# Tuning an antibody against a LuxR-type helix-turn-helix domain

The target was an HTH luxR-type domain-containing protein from Bacteroidota, possibly just one domain of it. The binder was an antibody Fv.

Target sequence: MYTGRYWVHLNMHHIPFSAPSVIVFNQRELMILNMIAEGLTNKEIGEKVFSSKRTVDSIRISMLRKSKSRNTAALIACSFRLGILT

Starting antibody: VH: EVQLEESGPELVRPGTSVKISCKASGYTFTDHTIGWVKQRPGHGFEWIGDILIGDGIVTNNEKFRGKAILTADTSSSTAYMQLSSLTSEDSAVYFCARLHRFIDALDYWGQGTSVTVSS VL: DIVLTQAAFSNPVTLGASASISCRSSKSLVDDDGDTWLYWYLQKPGQSPQLLIYQVSNLHSGAPDRFSGSGSGTDFTLRISRVEAEDVGVYYCAQELNLPLTFGGGTKLEIK

The predicted pose of the binder on its target:
């Protein structure tokens, strides 16, 4: 169930001595992620969220780091595979 | 009205650290970025880095990586910059400024913090 | 790093006259979307900088309307239509196209 603030997914990497890794995207990150998946540019996304394309790009880069994705295509693919996007 | 109030002047010895505060008021602190800028005679303005407050994202000028650590406390609407391993090259006036999330401009500046490193 | 070049001094101006301040960039400040990342700041004596113009020509709401900006690519101009005594200070251009963000060396406006 999406609680309206962020989407929580457990990373499936098994580590015998630690809790599972969790990929956590907040509401703004999820909104931007959906717009990226729809093919919007940073500029177009920025217009919709009242932020500059630079701010959007910073958030995109943060999401890449959180998901350990090499690029935006990998982030989107990972997000569909994990059920963050549908 | 938007205001950024920096901590007072610092006179410090080489090799020590200093932490400058920048308290924001008059706007929603988590909506914007706080940038840090160094001013010395003969070197003009140098951008140190900035922190996107709501997401905690730090962007550094590589020249200042390891020298300056940027943080924020959202409960007190205060941004911080810690300068470490101080040398005479660190003697300067340090400004915090709000980088507006939409126009990407340093639209409001603190009054500046003078740091003097002397033996 | 993008270098912004400004003359250190403007010609001294008479109160009420027009002044122009130039800024030249070492590379074009236009991005792939056609936006131009050139900004103007004023530092009055003993004060912190204040924003005048963002993205070449947009006047900041806190700036007097006698300030205007123009230019394209690598060459930019700040104009002051009716110089007042309070306009004395150092004018800096800045770029935000590429990291690190960089500033021009500043141009001092003097009243004769």

Residues are numbered sequentially along each chain, not by an antibody scheme. All structures and effects on binding were computed, not measured.

The target's site combined helical residues, including Arg28, Lys53, Arg54, Thr55 and Ile59, with loop residues Asn26 and Phe50 to Ser52. In the starting model, heavy-chain CDR-H2 met Arg28, Thr55 and Ile59, CDR-H3 lay along the Phe50 loop, and the light chain faced Lys53 and Arg54.

## 1. Heavy-chain D55S + D104E, light-chain D33N

What this mutant produced was far weaker predicted binding than the starting design. Heavy-chain Asp55 and light-chain Asp33 had formed salt bridges with target Arg28 and Lys53, and heavy-chain Asp104 had hydrogen-bonded to target Ser52. Removing acids opposite a basic surface probably hurt, but the mutant could not be placed reliably.

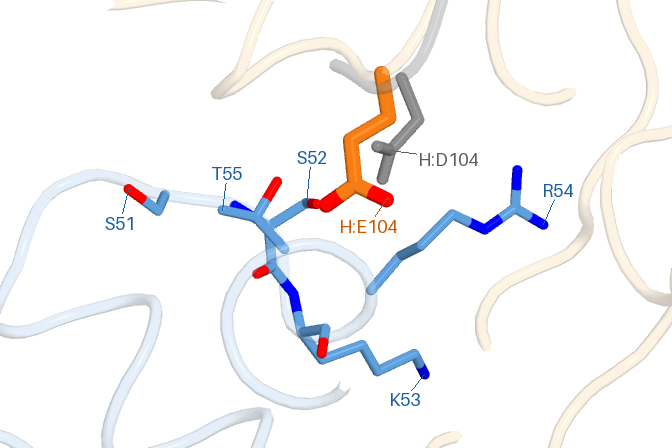
Heavy-chain D104E, laid onto the earlier pose near target Ser52 and Arg54, with the old side chain gray, the new one orange and target residues blue. In every panel, a dashed line is a polar contact in that particular model; only those that persist from model to model count as bonds in the text.

## 2. Heavy-chain G54K + D55E, light-chain E96Q

For this binder, these mutations were predicted to help binding. Heavy-chain Glu55 kept the salt bridge to target Arg28 and, perhaps through its extra reach, also hydrogen-bonded to Asn26 and packed against Glu29 and Ile59. Heavy-chain Lys54 rested on target Arg28, where glycine had made no lasting contact. Light-chain Gln96 preserved a backbone hydrogen bond to target Arg54. All three were carried forward, with the credit unassigned.

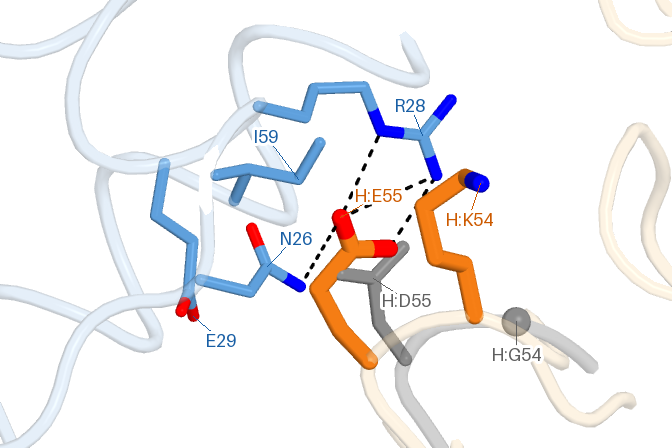
Heavy-chain G54K + D55E beside target Asn26, Arg28, Glu29 and Ile59.

## 3. Heavy-chain L52Q + E55K, light-chain L97I

The best design so far received these mutations, and a large predicted impairment followed. No dependable pose emerged. Heavy-chain Lys55 would put a positive charge where an acid had paired with target Arg28, while Gln52 made a packing contact with target Thr55 and Ile59 more polar. Light-chain Leu97 had bonded to target Arg54 through its backbone.

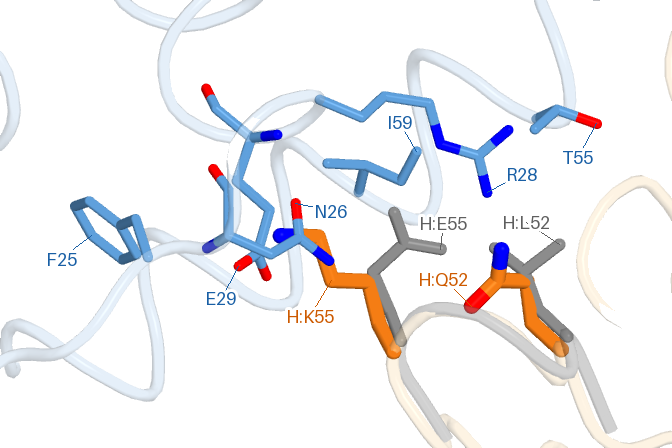
Heavy-chain L52Q + E55K, laid onto the earlier pose near target Arg28, Thr55 and Ile59.

## 4. Heavy-chain E55D + H100E, light-chain Q96G

What these mutations produced was essentially unaltered predicted binding, so they were not kept. Heavy-chain Asp55 still bonded to target Asn26 and Arg28, though it lost the packing on Glu29 and Ile59. Heavy-chain position 100 stayed clear of the target. Light-chain Gly96 retained the hydrogen bond to target Arg54, which needed only the backbone.

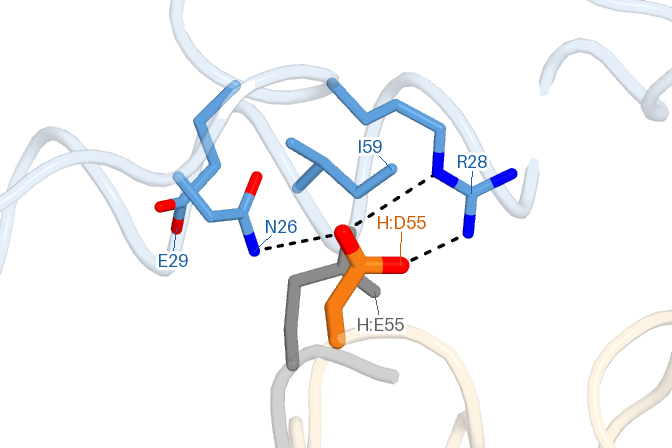
Heavy-chain E55D beside target Asn26, Arg28, Glu29 and Ile59.

## 5. Heavy-chain K54G + E55D + F102G

This combination hindered binding in the prediction. Both glycines only grazed the target, giving up the packing of Lys54 on target Arg28 and of Phe102 on target Phe50 and Ser51. Asp55 kept its polar partners but sat near the like-charged target Glu29. Since Asp55 had been tolerated in mutant 4, the lost packing seemed the likelier cause.

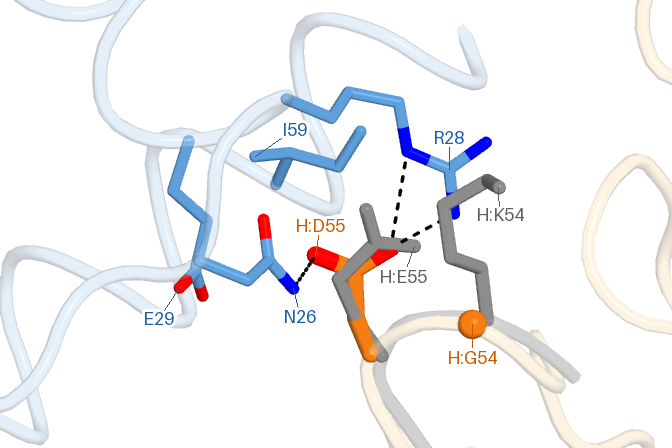
Heavy-chain K54G + E55D near target Asn26, Arg28 and Glu29.

## 6. Heavy-chain L52F + K54W + F102Q

With these mutations in place, the modelled result was impaired binding. Heavy-chain Phe52 packed on target Thr55 and Ser58 instead of Thr55 and Ile59. Trp54 still touched target Arg28, and Gln102 kept target Phe50 but not Ser51. The antibody shifted, possibly to fit the larger rings, and light-chain Asp35 lost its salt bridge to target Lys53.

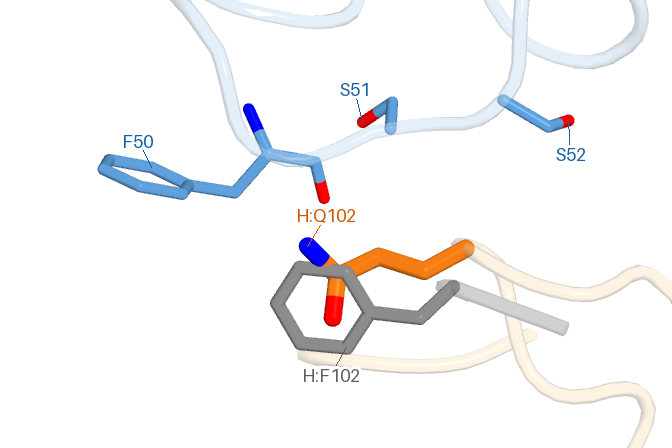
Heavy-chain F102Q near target Phe50, Ser51 and Ser52, with the old binder laid onto the new pose.

## 7. Heavy-chain L52D + E55A, light-chain W37Q

What this set produced was much weaker predicted binding. Heavy-chain Asp52 found a hydrogen bond to target Ser51 but left Ile59, and Ala55 could not pair with target Arg28. Light-chain Gln37 merely brushed target Lys53, where tryptophan had covered both Lys53 and Arg54. The pose moved, and its new contacts apparently could not offset these losses.

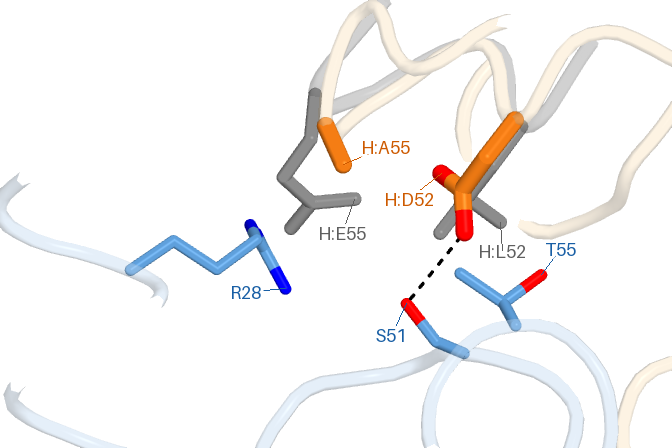
Heavy-chain L52D + E55A near target Arg28, Ser51 and Thr55, with the old binder laid onto the new pose.

## 8. Light-chain P100I

For this binder, P100I helped predicted binding and was kept. Neither side chain made steady contact with the target, so the effect was probably indirect. Light-chain Leu99 now packed on target Arg54 and bonded to it through the backbone, while Leu97 lost its bond. Heavy-chain Asp50 gained a salt bridge to the same arginine. Removing a rigid proline may have let CDR-L3 settle differently.

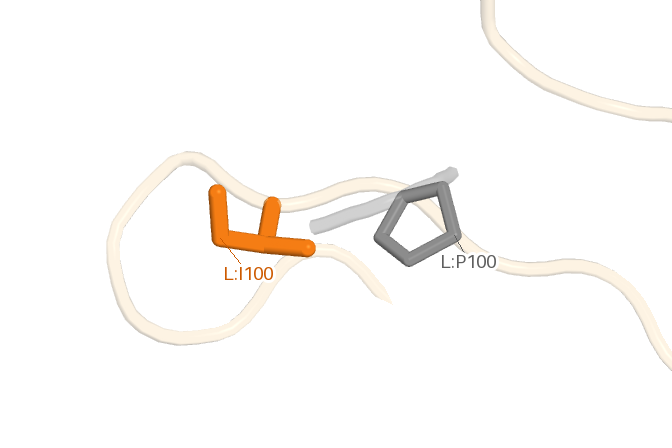
Light-chain P100I, with no target residue close enough to be drawn.

## 9. Heavy-chain I57Y, light-chain D31F + L99P

These mutations were introduced together, and predicted binding fell sharply. Heavy-chain Tyr57 added hydrogen bonds to target Glu29 and Ser62, but the pose shifted. Light-chain Phe31 traded the salt bridge with target Lys53 for packing on Asp57. Light-chain Pro99, which has no backbone NH, lost leucine's hydrogen bond and most of its contact with target Arg54.

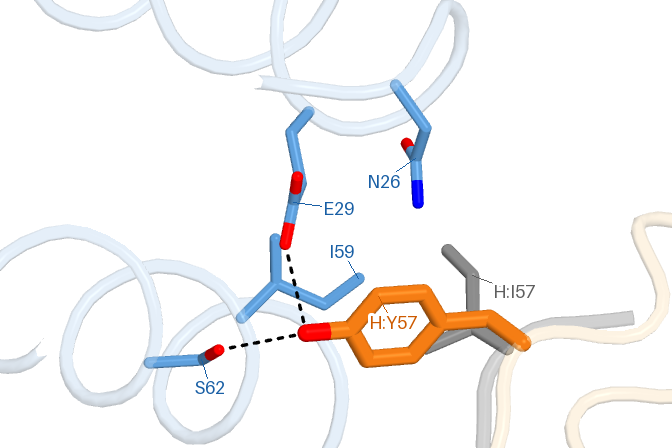
Heavy-chain I57Y near target Glu29, Ile59 and Ser62, with the old binder laid onto the new pose.

## 10. Heavy-chain H100E + I103D, light-chain W37Y

What this mutant produced was tighter predicted binding, making it the best design so far. Light-chain Tyr37 hydrogen-bonded to target Lys53, in place of tryptophan's packing on Lys53 and Arg54. Neither new heavy-chain acid held a steady contact, though their charge may have suited the basic site from a distance. H100E had also appeared in the neutral mutant 4, and no mutation here was tested alone.

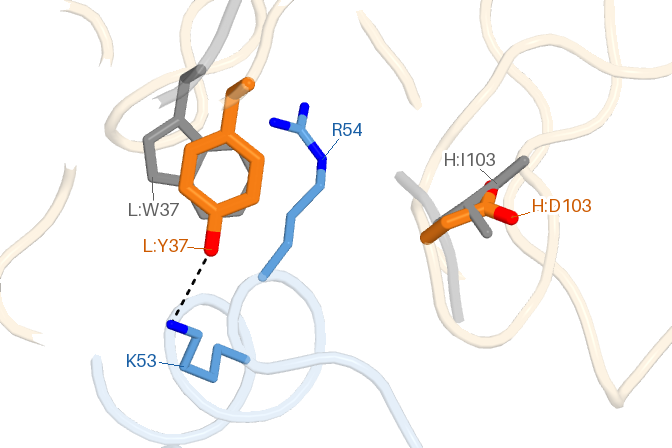
Light-chain W37Y and heavy-chain I103D near target Lys53 and Arg54.

## 11. Heavy-chain I57T + R101H, light-chain D33Q

This trio greatly hindered modelled binding. The smaller heavy-chain Thr57 gave up isoleucine's packing on target Ser58, Ile59 and Ser62. Heavy-chain His101 kept a backbone bond to target Ser52 but lost arginine's hydrogen bond to the Phe50 backbone. Light-chain Gln33 could not form a salt bridge with target Lys53, and neighbouring Asp32 stepping in was apparently not enough.

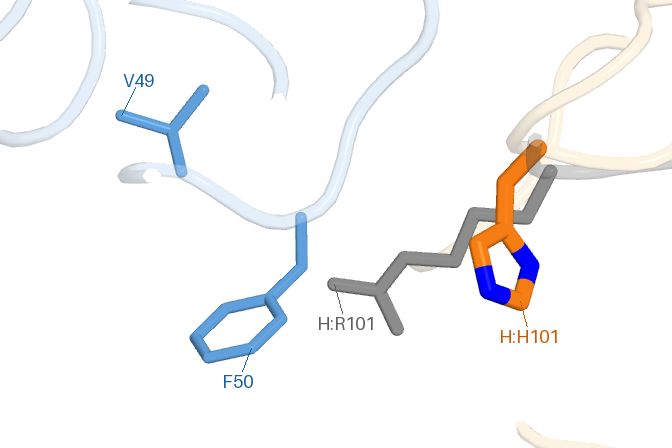
Heavy-chain R101H beside target Val49 and Phe50.

## 12. Heavy-chain D50P + L99H, light-chain D35S

The binder was changed at these positions, and a severe predicted impairment followed, with no trustworthy pose. Heavy-chain Asp50 had paired with target Arg54, heavy-chain Leu99 had packed against it, and light-chain Asp35 had paired with target Lys53. Stripping the partners from these basic residues was a plausible cause, although proline might also have distorted the antibody.

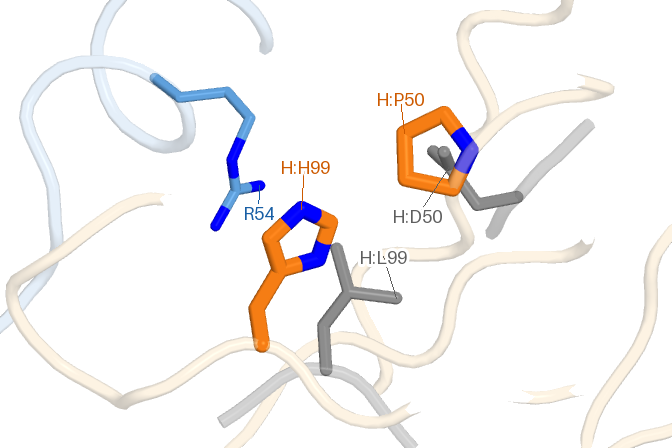
Heavy-chain D50P + L99H near target Arg54.

## 13. Heavy-chain E55N, light-chain Y37L + H60Y

What these mutations produced was weaker computed binding. Neutral heavy-chain Asn55 still packed on target Ile59 but no longer engaged Asn26, Arg28 or Glu29. Light-chain Leu37, lacking a hydroxyl, lost the hydrogen bond to target Lys53. Light-chain position 60 stayed outside the interface, so the missing polar contacts probably mattered most.

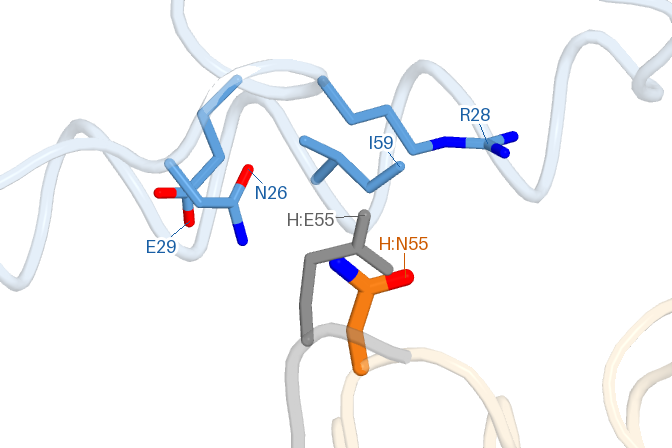
Heavy-chain E55N near target Asn26, Arg28, Glu29 and Ile59.

## 14. Heavy-chain L52E + K54G + F102L

For this binder, the combination was predicted to hinder binding. Glu52 formed a salt bridge with target Arg28, and Gly54 removed a lysine that by then sat near that arginine's like charge. Leu102 packed on target Phe50 and Ser51. Those changes looked reasonable, which suggested that losing Leu52's packing on target Thr55 and Ile59 outweighed them.

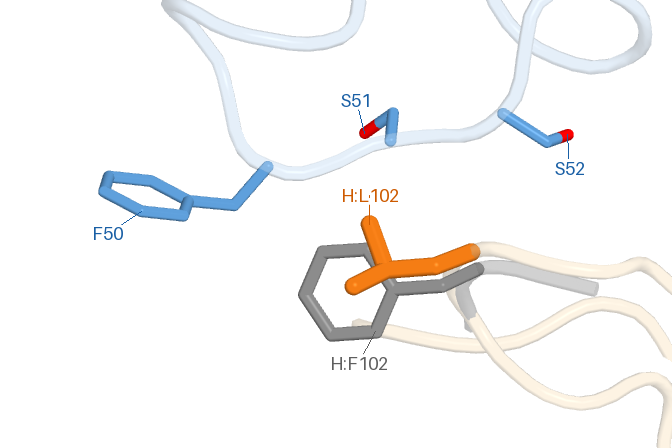
Heavy-chain F102L beside target Phe50, Ser51 and Ser52.

## 15. Heavy-chain L52Y

L52Y alone was introduced, and predicted binding was impaired. Tyrosine kept the packing on target Thr55 and Ile59 and added a hydrogen bond to Arg28. However, heavy-chain Glu55 lost its salt bridge to that arginine and its packing on target Asn26 and Glu29. The larger ring seemed to gain a contact at its neighbour's expense.

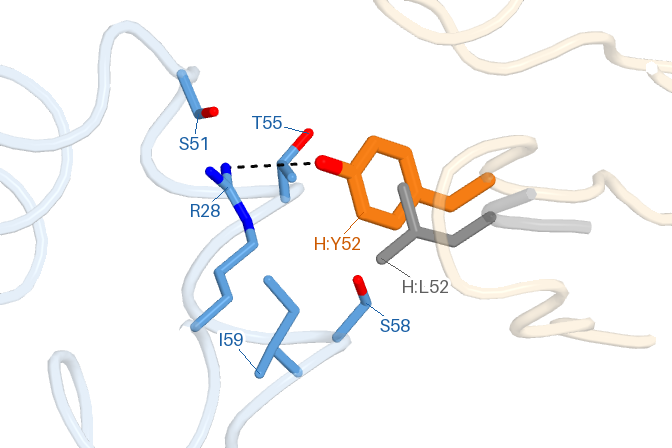
Heavy-chain L52Y among target Arg28, Thr55 and Ile59.

## 16. Heavy-chain E55D + R101Q, light-chain I100P

What this mutant produced was weaker binding in the model. Heavy-chain Asp55 kept its bonds to target Asn26 and Arg28, but Gln101 lost the one to the target Phe50 backbone. With light-chain Pro100 restored, light-chain Leu99 no longer hydrogen-bonded to target Arg54, consistent with undoing the gain of mutant 8.

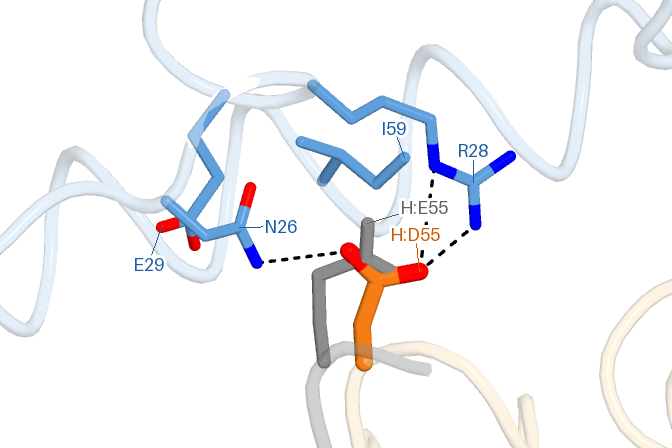
Heavy-chain E55D beside target Asn26, Arg28 and Ile59.

## 17. Heavy-chain L52K + L99P + F102Y

These mutations strongly hindered predicted binding. Lys52 packed on target Thr55 and Ser58 but left Ile59, and Pro99 lost contact with target Arg54. Heavy-chain Glu55 also came away from target Asn26 and Glu29. Tyr102 still packed on target Phe50, making it the least likely culprit.

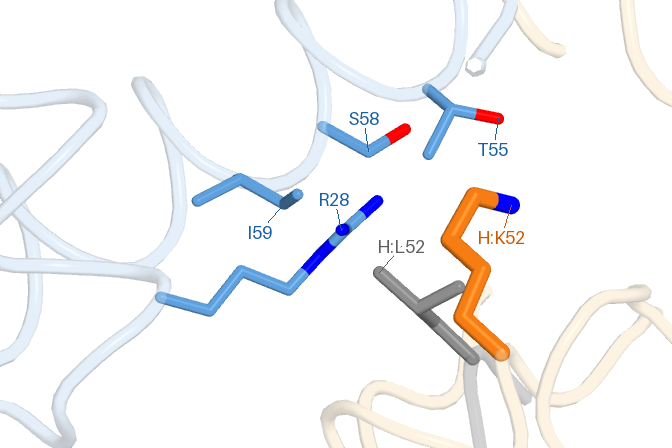
Heavy-chain L52K near target Arg28, Thr55, Ser58 and Ile59.

## The resulting design

The overall best was mutant 10, carrying heavy-chain G54K + D55E + H100E + I103D and light-chain W37Y + E96Q + P100I. Its predicted binding was far better than the start's, with a confidently modelled interface.

Final antibody: VH: EVQLEESGPELVRPGTSVKISCKASGYTFTDHTIGWVKQRPGHGFEWIGDILIKEGIVTNNEKFRGKAILTADTSSSTAYMQLSSLTSEDSAVYFCARLERFDDALDYWGQGTSVTVSS VL: DIVLTQAAFSNPVTLGASASISCRSSKSLVDDDGDTYLYWYLQKPGQSPQLLIYQVSNLHSGAPDRFSGSGSGTDFTLRISRVEAEDVGVYYCAQQLNLILTFGGGTKLEIK

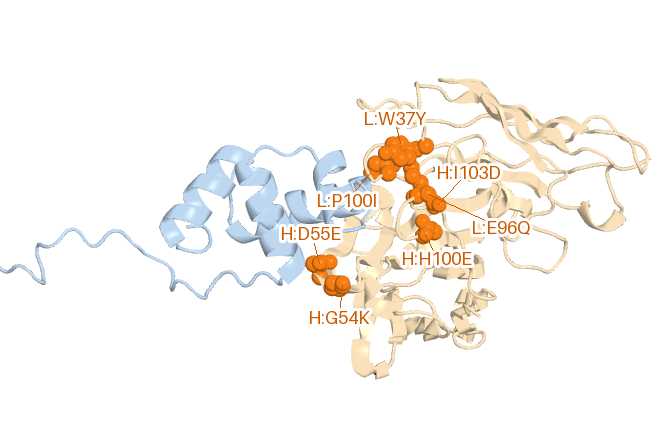
The final complex, with the target pale blue, the binder pale orange and side chains that differ from the start as orange spheres.

## What this target wants

The predictions favored acids facing the target's basic residues: heavy-chain Glu55 (or possibly Asp) at Arg28, heavy-chain Asp50 at Arg54, and light-chain Asp31, Asp33 and Asp35 at Lys53, joined by the Tyr37 hydroxyl.

They also favored aliphatic packing, with heavy-chain Leu52 and Ile57 around target Ile59, and Leu99 of each chain against target Arg54. Along the target's Phe50 loop, heavy-chain Arg101 and Asp104 supplied hydrogen bonds and Phe102 supplied packing. At light-chain position 100, isoleucine was preferred to proline.

The changes to avoid, by these predictions, were neutralizing or reversing the interface acids, putting bulky or polar side chains at heavy-chain position 52, replacing heavy-chain Arg101, and placing proline near target Arg54. Only light-chain P100I and heavy-chain L52Y were tested alone, so the other preferences remain inferences from combined mutations.